The target is a DOD-type homing endonuclease domain-containing protein from an unclassified Chloroflexota bacterium, possibly just one domain of it.

Target sequence: MGRGWAKGRTAATDPRIARAAAGHRGKTYARRTPRERCRWPVAGSTTLPLRWSNEMAYVVGLTATDGCLVSGRRAINFKSGDRQLVETYLALLGRTNRIKLQRTRTGGSAYFTQFHDSALYEWFRSVGLTPRKSLTLGAISVPDEFLLALVRGLLDGDGSVINKTYRADTGRRDDYYWEYLITSFNSGSRAHLDWLSGRLFNLLGLKSAVSELTTTRPRRHPYFGLRFGKRASLVLLPLLYSTGAPCLERKRAVWYAYAAKHGLSVG

The binder is a 72-residue miniprotein that starts as: QYSPAAKQFLDVLDLLAKNAKKLGLNKEFSPSLKKIVDNFIENLKKKDPNAEEVVAEIRKRFKAFEEVIKKQ

The predicted pose of the binder on its target:
């Protein structure tokens, strides 16, 4: 169903924009005449209300990880290796912007979209997103009611759901296996992960400390992780992925596979 | 009748109770879940002082979770 509710939503469907459209053209994406671009923020550009909701909290979480508030241009850029995530981002905003493909010489692919939206840009800044968020992101002003939707966006953007089975290395024997289930959040900003850790501790009572990650590749700046083991993940993952809310299906599938392996009904 | 957040929370409480043994949940988890429950209820009452019906349902499901844990 995903794209159906967003299809046909444009600036032209807003009554305030319809009044102005007498002086503007409805062929905005086909013609791109500069004079017909609205100088004022127009509600029809983004149809998602600019207030906290589960949908907006998820969008904020995605923007905090895979988005960029383009400095000086009041534009939002959203980029992911997962095309589904870019599609979901636009659909939740009620936008029909083009998704572009960028390939690298190493054969990697990234999907991205960019659009101007001064009202959305300023709203994002008002809740704690910054143009240079990778190192400076801190707290996000999300109400508790919508925190888990924001956390789902943070996980889908920069996090991981990991299910692996390891042999027990107890120095004894041998056929004892441990199954790990790990939910991980990563960021170049320790302050952001400290904030997230505090919010999840207060909401869920789940303890974990932010740690610096070591990688096989040099990084210009330290990189940090906040990781939750099996017991914490068994609370967190159903709250994030077993609600029917939009999500990155590839990551939810790890939880669904774990649940199916253990005979759990998760939706 | 219930808000989307309340419906979601109720469903997760049921899921945790139904699967407690398979998920390895025990009495040591109850204080953490109680904190979550109490927080959610507090926020509900701030927004709707007349939310007594949904609060009662949340407490009922948390109590059911504790009974499942106790029997393990």

The site is a largely helical surface where the target's Leu203, Leu204, Val235, Pro238, Leu239 and Leu264 lie alongside charged Asp144 and Arg231. The binder meets it with its first and second helices. All effects on binding described here are estimated from modeled structures, and neither the structures nor the effects have been tested experimentally.

Is changing the binder's Asn39 to His good or bad news for binding?

Result: Bad news: predicted binding falls. Asn39, on the second helix, only brushes the target's Asn202 and Leu203. With histidine the binder cannot be placed reliably, so a poor fit of the rigid ring is only a possibility.

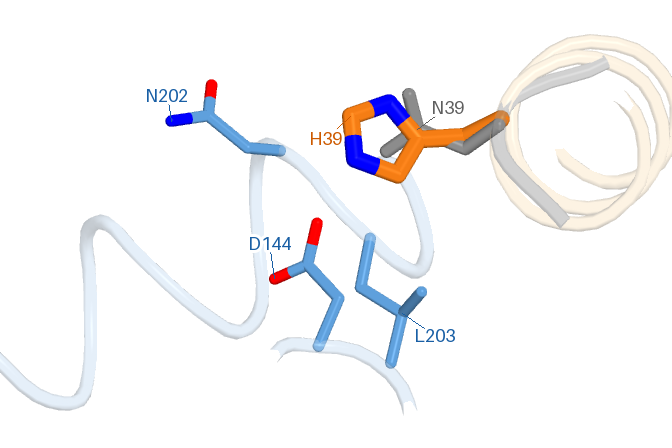
Asn39 to His, overlaid on the earlier pose, with the old side chain gray, the new one orange and target Asp144, Asn202 and Leu203 blue. These views use one predicted model apiece and draw its polar contacts as dashes; the description keeps to bonds found in a majority of the models.

Would Lys22 to Gln make the binder hold the target any differently?

Result: Yes, it is predicted to bind more weakly. Lys22, on the first helix, grazes the target's His262, Gly263 and Leu264. Glutamine is shorter and uncharged, and either difference may matter, but this design's placement is uncertain.

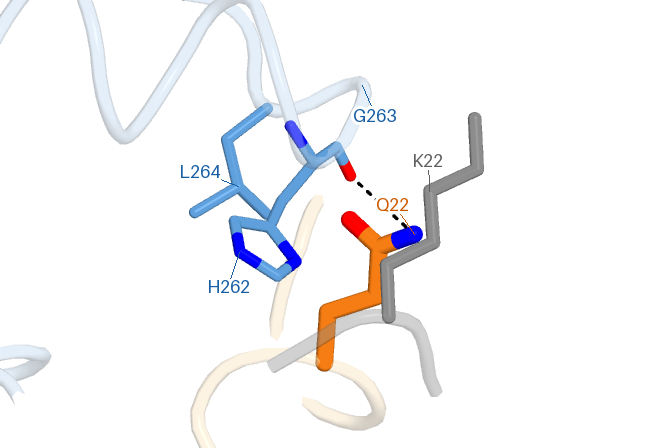
Lys22 to Gln beside target His262, Gly263 and Leu264.

Is binding worse or better with Val12 to Ala?

Result: Far worse, by prediction. Val12, on the first helix, rests against the target's Pro238 and Leu239. The alanine design has no dependable pose, plausibly because trimming the side chain leaves a gap in this nonpolar contact.

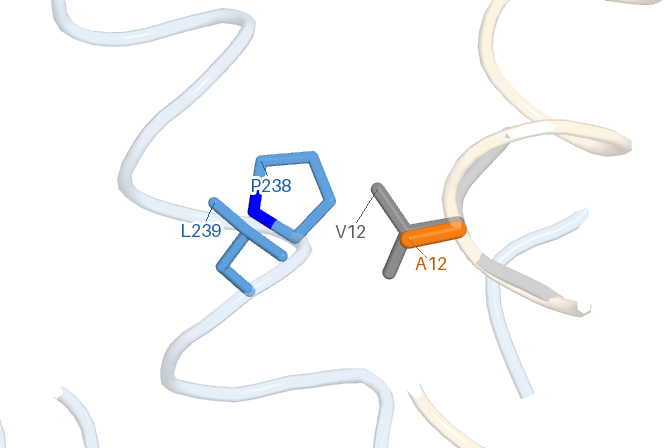
Val12 to Ala, overlaid on the earlier pose, with target Pro238 and Leu239.

Does the Lys35 to Thr design bind less or more avidly than the best design so far?

Result: Much less avidly, as modeled. Lys35, on the second helix, only skims the target's Phe201, which hardly explains so large a loss. Threonine branches at its beta carbon and may weaken the helix, though no clear pose emerges.

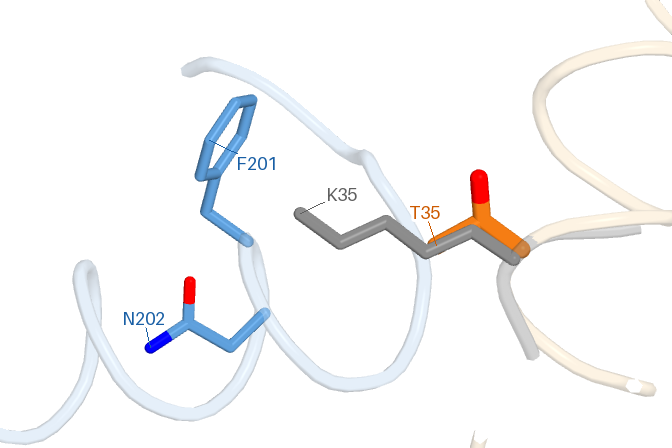
Lys35 to Thr, overlaid on the earlier pose, with target Phe201 and Asn202.

If Lys35 to Tyr were the only edit, would binding remain the same?

Result: No, it is expected to decrease. An aromatic ring could in principle enlarge lysine's light contact with the target's Phe201, but the design finds no convincing bound arrangement.

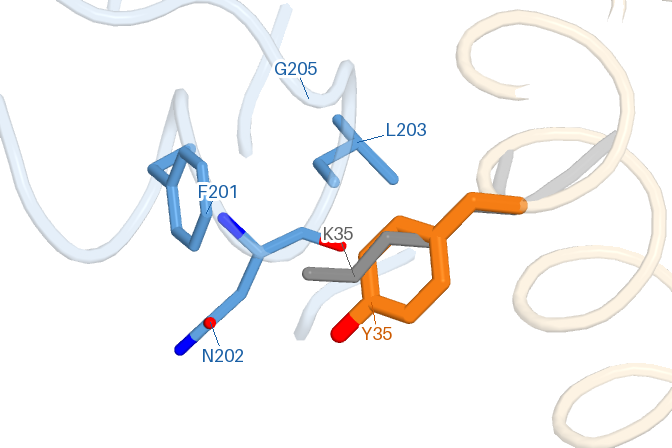
Lys35 to Tyr, overlaid on the earlier pose, with target Phe201, Asn202, Leu203 and Gly205.

Is the Phe29 to His design worth pursuing for binding?

Result: No, its computed binding is worse. Phe29, on the second helix, lightly touches the target's Arg231 and Val235. Histidine's smaller, more polar ring may suit the valine less well, although its contacts cannot be assigned.

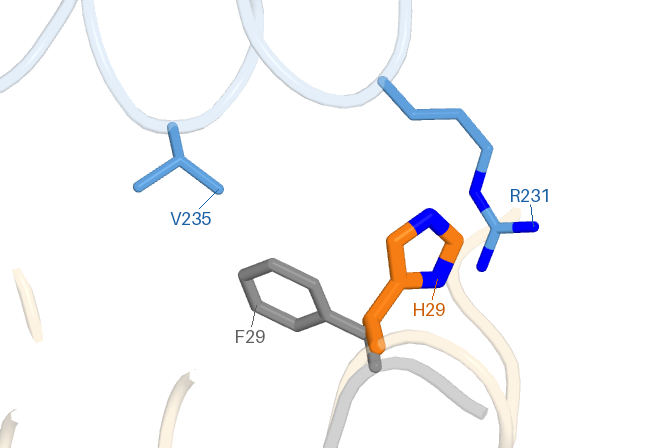
Phe29 to His, overlaid on the earlier pose, with target Arg231 and Val235.

Is Ile36 to Leu good or bad news for binding?

Result: Bad news: predicted binding drops sharply. Ile36, on the second helix, sits against the target's Leu204, while the leucine design has no trustworthy pose. Because the two side chains are nonpolar isomers, shape is the likely issue.

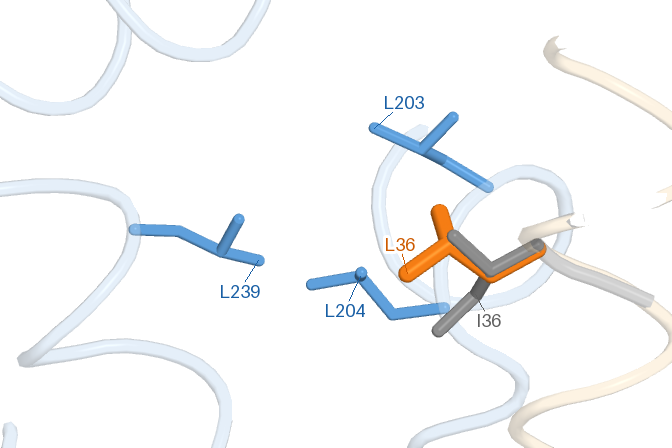
Ile36 to Leu, overlaid on the earlier pose, with target Leu203, Leu204 and Leu239.

Would Lys35 to Gln change how well the binder holds the target?

Result: Yes, the modeled hold is weaker. Lysine's glancing contact with the target's Phe201 gives way to an uncertain placement. Glutamine is polar and comfortable in helices, so the loss suggests that lysine's charge or reach matters.

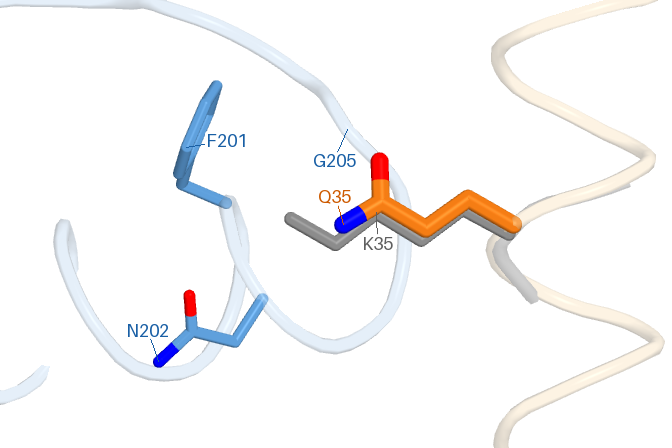
Lys35 to Gln, overlaid on the earlier pose, with target Phe201, Asn202 and Gly205.

Is binding worse or better with Leu15 to Ile?

Result: Worse, by prediction. Leu15, on the first helix, just reaches the target's Pro238 and Ser265. Isoleucine moves the branch closer to the backbone, which may disturb the fit, but no reliable pose is available to show it.

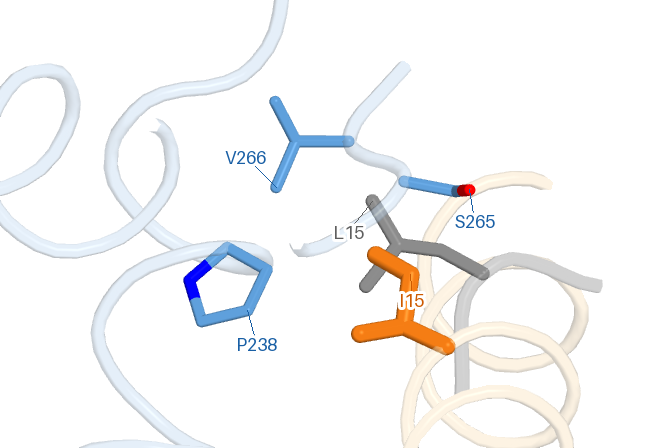
Leu15 to Ile near target Pro238, Ser265 and Val266.

Does the Lys35 to Val design bind less or more avidly?

Result: Less avidly, as computed, and with no clear placement. Valine is short and nonpolar, unlike the lysine that grazes the target's Phe201. Threonine, tyrosine, glutamine and valine all remove a long, flexible, positive side chain, a possible common cause of their losses.

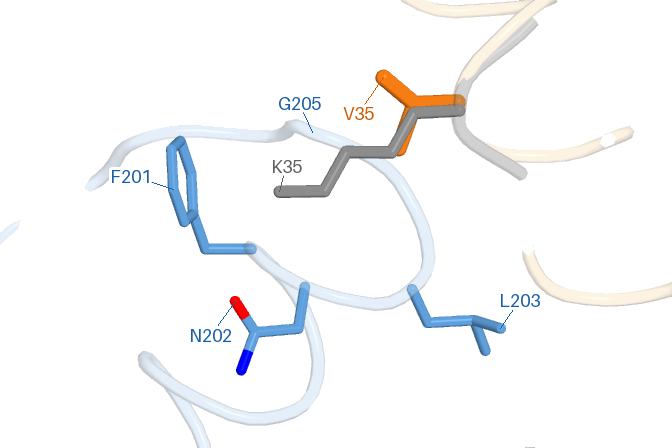
Lys35 to Val, overlaid on the earlier pose, with target Phe201, Asn202, Leu203 and Gly205.

If Lys22 to Ile were the only edit, would binding remain the same?

Result: No, it is predicted to decrease greatly, and the pose becomes doubtful. Lysine can offer a hydrogen bond to the target backbone around Gly263. Glutamine offers a shorter, neutral donor and isoleucine's side chain none, which may explain the steeper loss here.

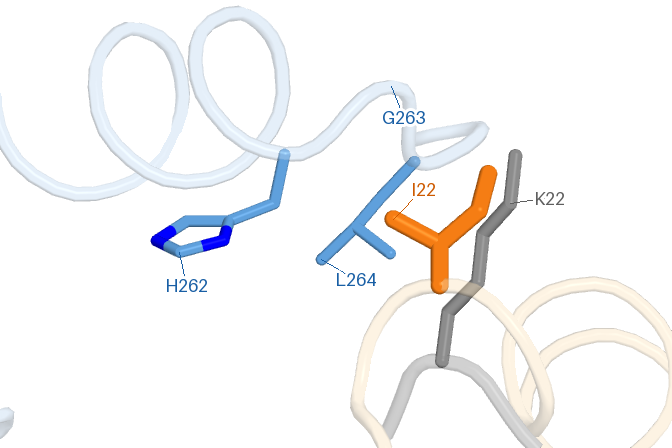
Lys22 to Ile beside target His262, Gly263 and Leu264.

Is the Ala5 to Leu design worth pursuing for binding?

Result: Yes, it is predicted to bind better. Ala5, early in the first helix, scarcely reaches the target's Glu145, whereas leucine settles against the target's Leu148. The added nonpolar contact probably accounts for the gain. This becomes the best design so far, and Leu5 is carried forward.

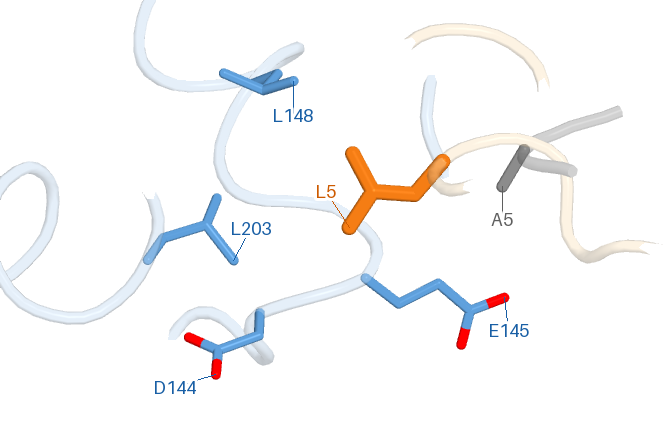
Ala5 to Leu with target Asp144, Glu145, Leu148 and Leu203.

Is Leu33 to Arg good or bad news for binding?

Result: Bad news: modeled binding falls far below that of the Leu5 design. Leu33, on the second helix, makes slight contact with the target's Val235. The arginine design cannot be positioned with confidence, perhaps because a bulky, charged group is costly beside this nonpolar residue.

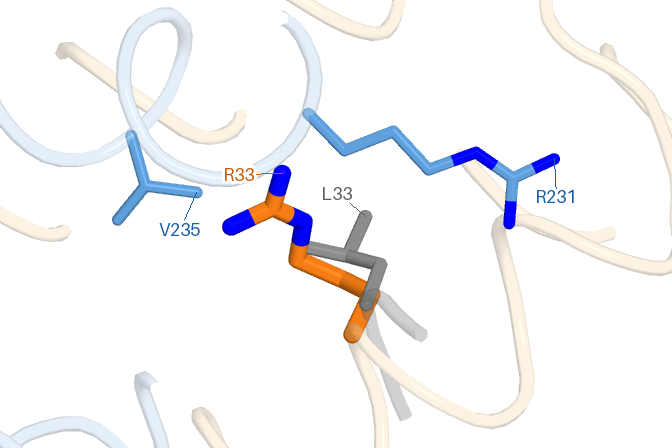
Leu33 to Arg near target Arg231 and Val235.

Would Phe9 to Tyr leave binding any different from that of the best design so far?

Result: Yes, it is expected to be much weaker. Phe9, on the first helix, lies against the target's Leu204, while tyrosine meets Leu203 instead. Binder Leu5 loses target Leu148. Binder Gln8 trades hydrogen bonds to the target's Ser242 and Leu239 backbone for one to the Glu145 backbone, plus contact with Leu148, and binder Leu15 gains target Gly267. The added hydroxyl seems to shift how the helix sits.

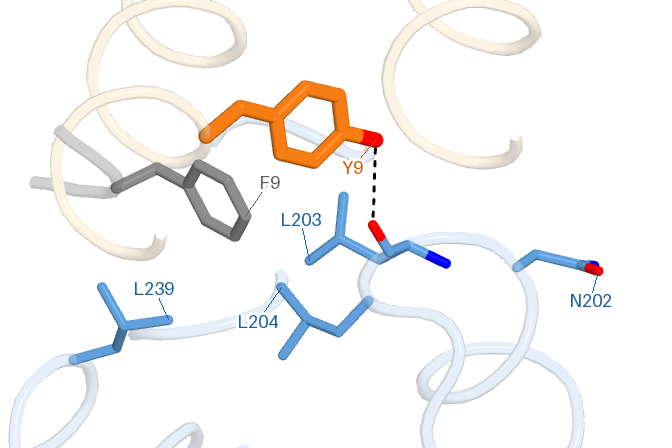
Phe9 to Tyr with target Asn202, Leu203, Leu204 and Leu239.

Is binding worse or better with Leu16 to Val?

Result: Worse, as computed. Leu16, on the first helix, brushes the target's Leu234 and Val235, and valine keeps only the light touch on Leu234. Its shorter reach or poorer suitability for helices may outweigh a new contact between binder Phe40 and target Leu204.

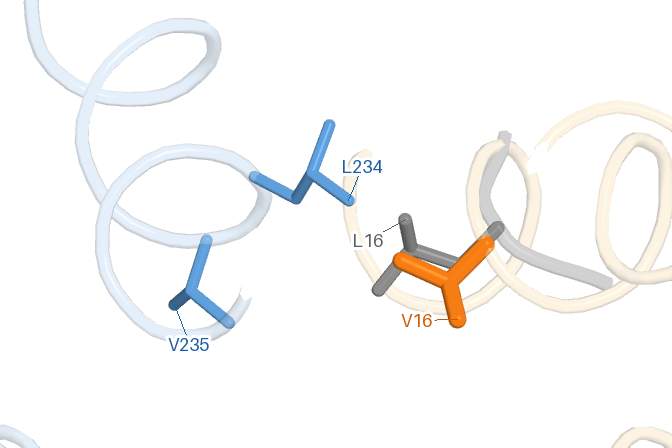
Leu16 to Val beside target Leu234 and Val235.

Does the Lys47 to Arg design bind less or more avidly than the best design so far?

Result: More avidly, by prediction. At this second-helix position both side chains lie against the target's Asp144, and arginine's broad, positive end may suit that acid better. Binder Leu23 also gains contact with target His262, so the benefit need not be local. Arg47 is kept along with Leu5.

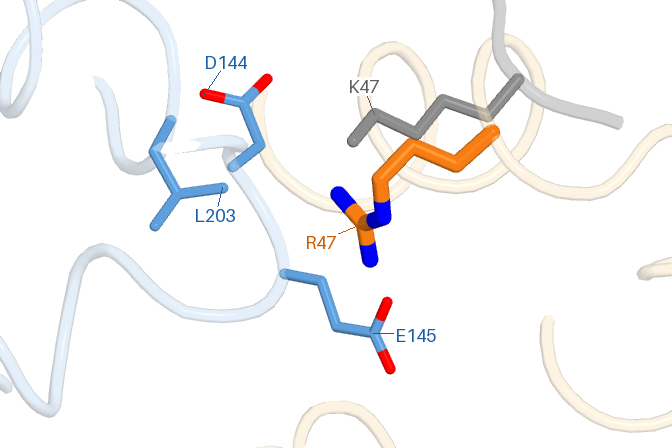
Lys47 to Arg with target Asp144, Glu145 and Leu203.

If Asn39 to Arg were the only difference from the best design so far, would binding remain the same?

Result: No, predicted binding increases greatly. By now Asn39 rests against the target's Leu204 and Gly205. Arginine keeps those contacts and extends to Phe201 and Asn202, although binder Leu23 loses a backbone hydrogen bond to target Lys230. A long, flexible side chain may follow this helix end and loop better than asparagine or histidine can. Arg39 is kept.

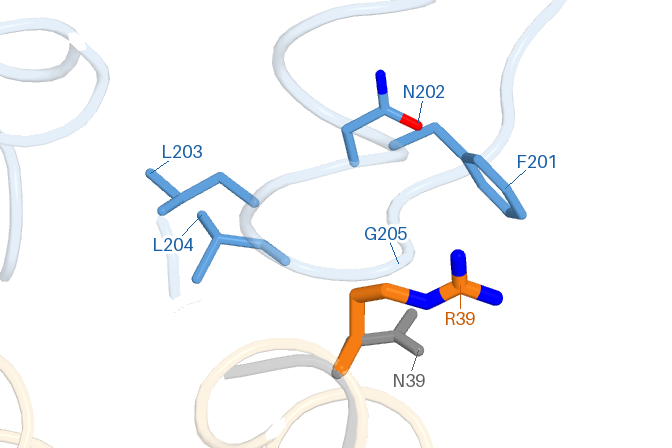
Asn39 to Arg with target Phe201, Asn202, Leu203, Leu204 and Gly205.

The best design overall combines Ala5 to Leu, Lys47 to Arg and Asn39 to Arg, and is predicted to bind far better than the start.

Final sequence: QYSPLAKQFLDVLDLLAKNAKKLGLNKEFSPSLKKIVDRFIENLKKRDPNAEEVVAEIRKRFKAFEEVIKKQ

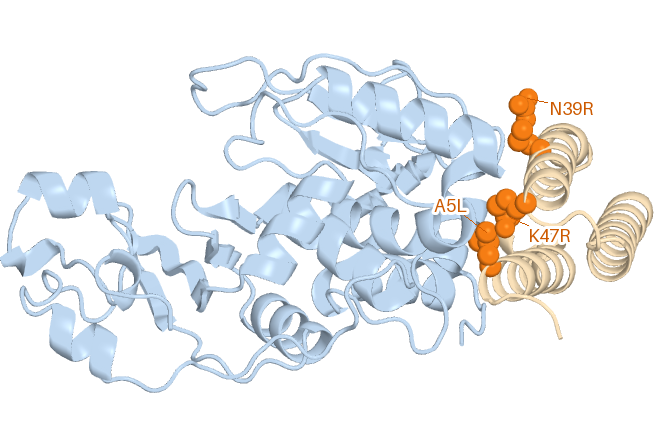
The final complex, with the target pale blue, the binder pale orange and the side chains that differ from the start as orange spheres.

Against this target, the predictions favor a closely fitted nonpolar center: binder Phe9 against target Leu204 and Leu239, Val12 against target Val235, Pro238 and Leu239, and Ile36 against target Leu204, Leu206 and Val235. Leucine at binder position 5 extends that surface to target Leu148.

Around the center, they favor long, positive binder side chains: Arg39 along target Phe201 to Gly205, Arg47 at target Asp144, Lys22 hydrogen bonding to the target's Gly263 backbone, and Lys35, whose value the contacts leave unexplained. Binder Gln8 and Asn43 hydrogen bond to target Ser242 and Asp144, respectively, and binder Glu28 forms a salt bridge with target Arg231, though no edit tests these positions.

The predictions argue against shrinking the binder's Val12 or Leu16, swapping leucine and isoleucine at positions 15 and 36, adding polarity or charge at Phe9, Phe29 or Leu33, and replacing Lys22 or Lys35 with neutral side chains.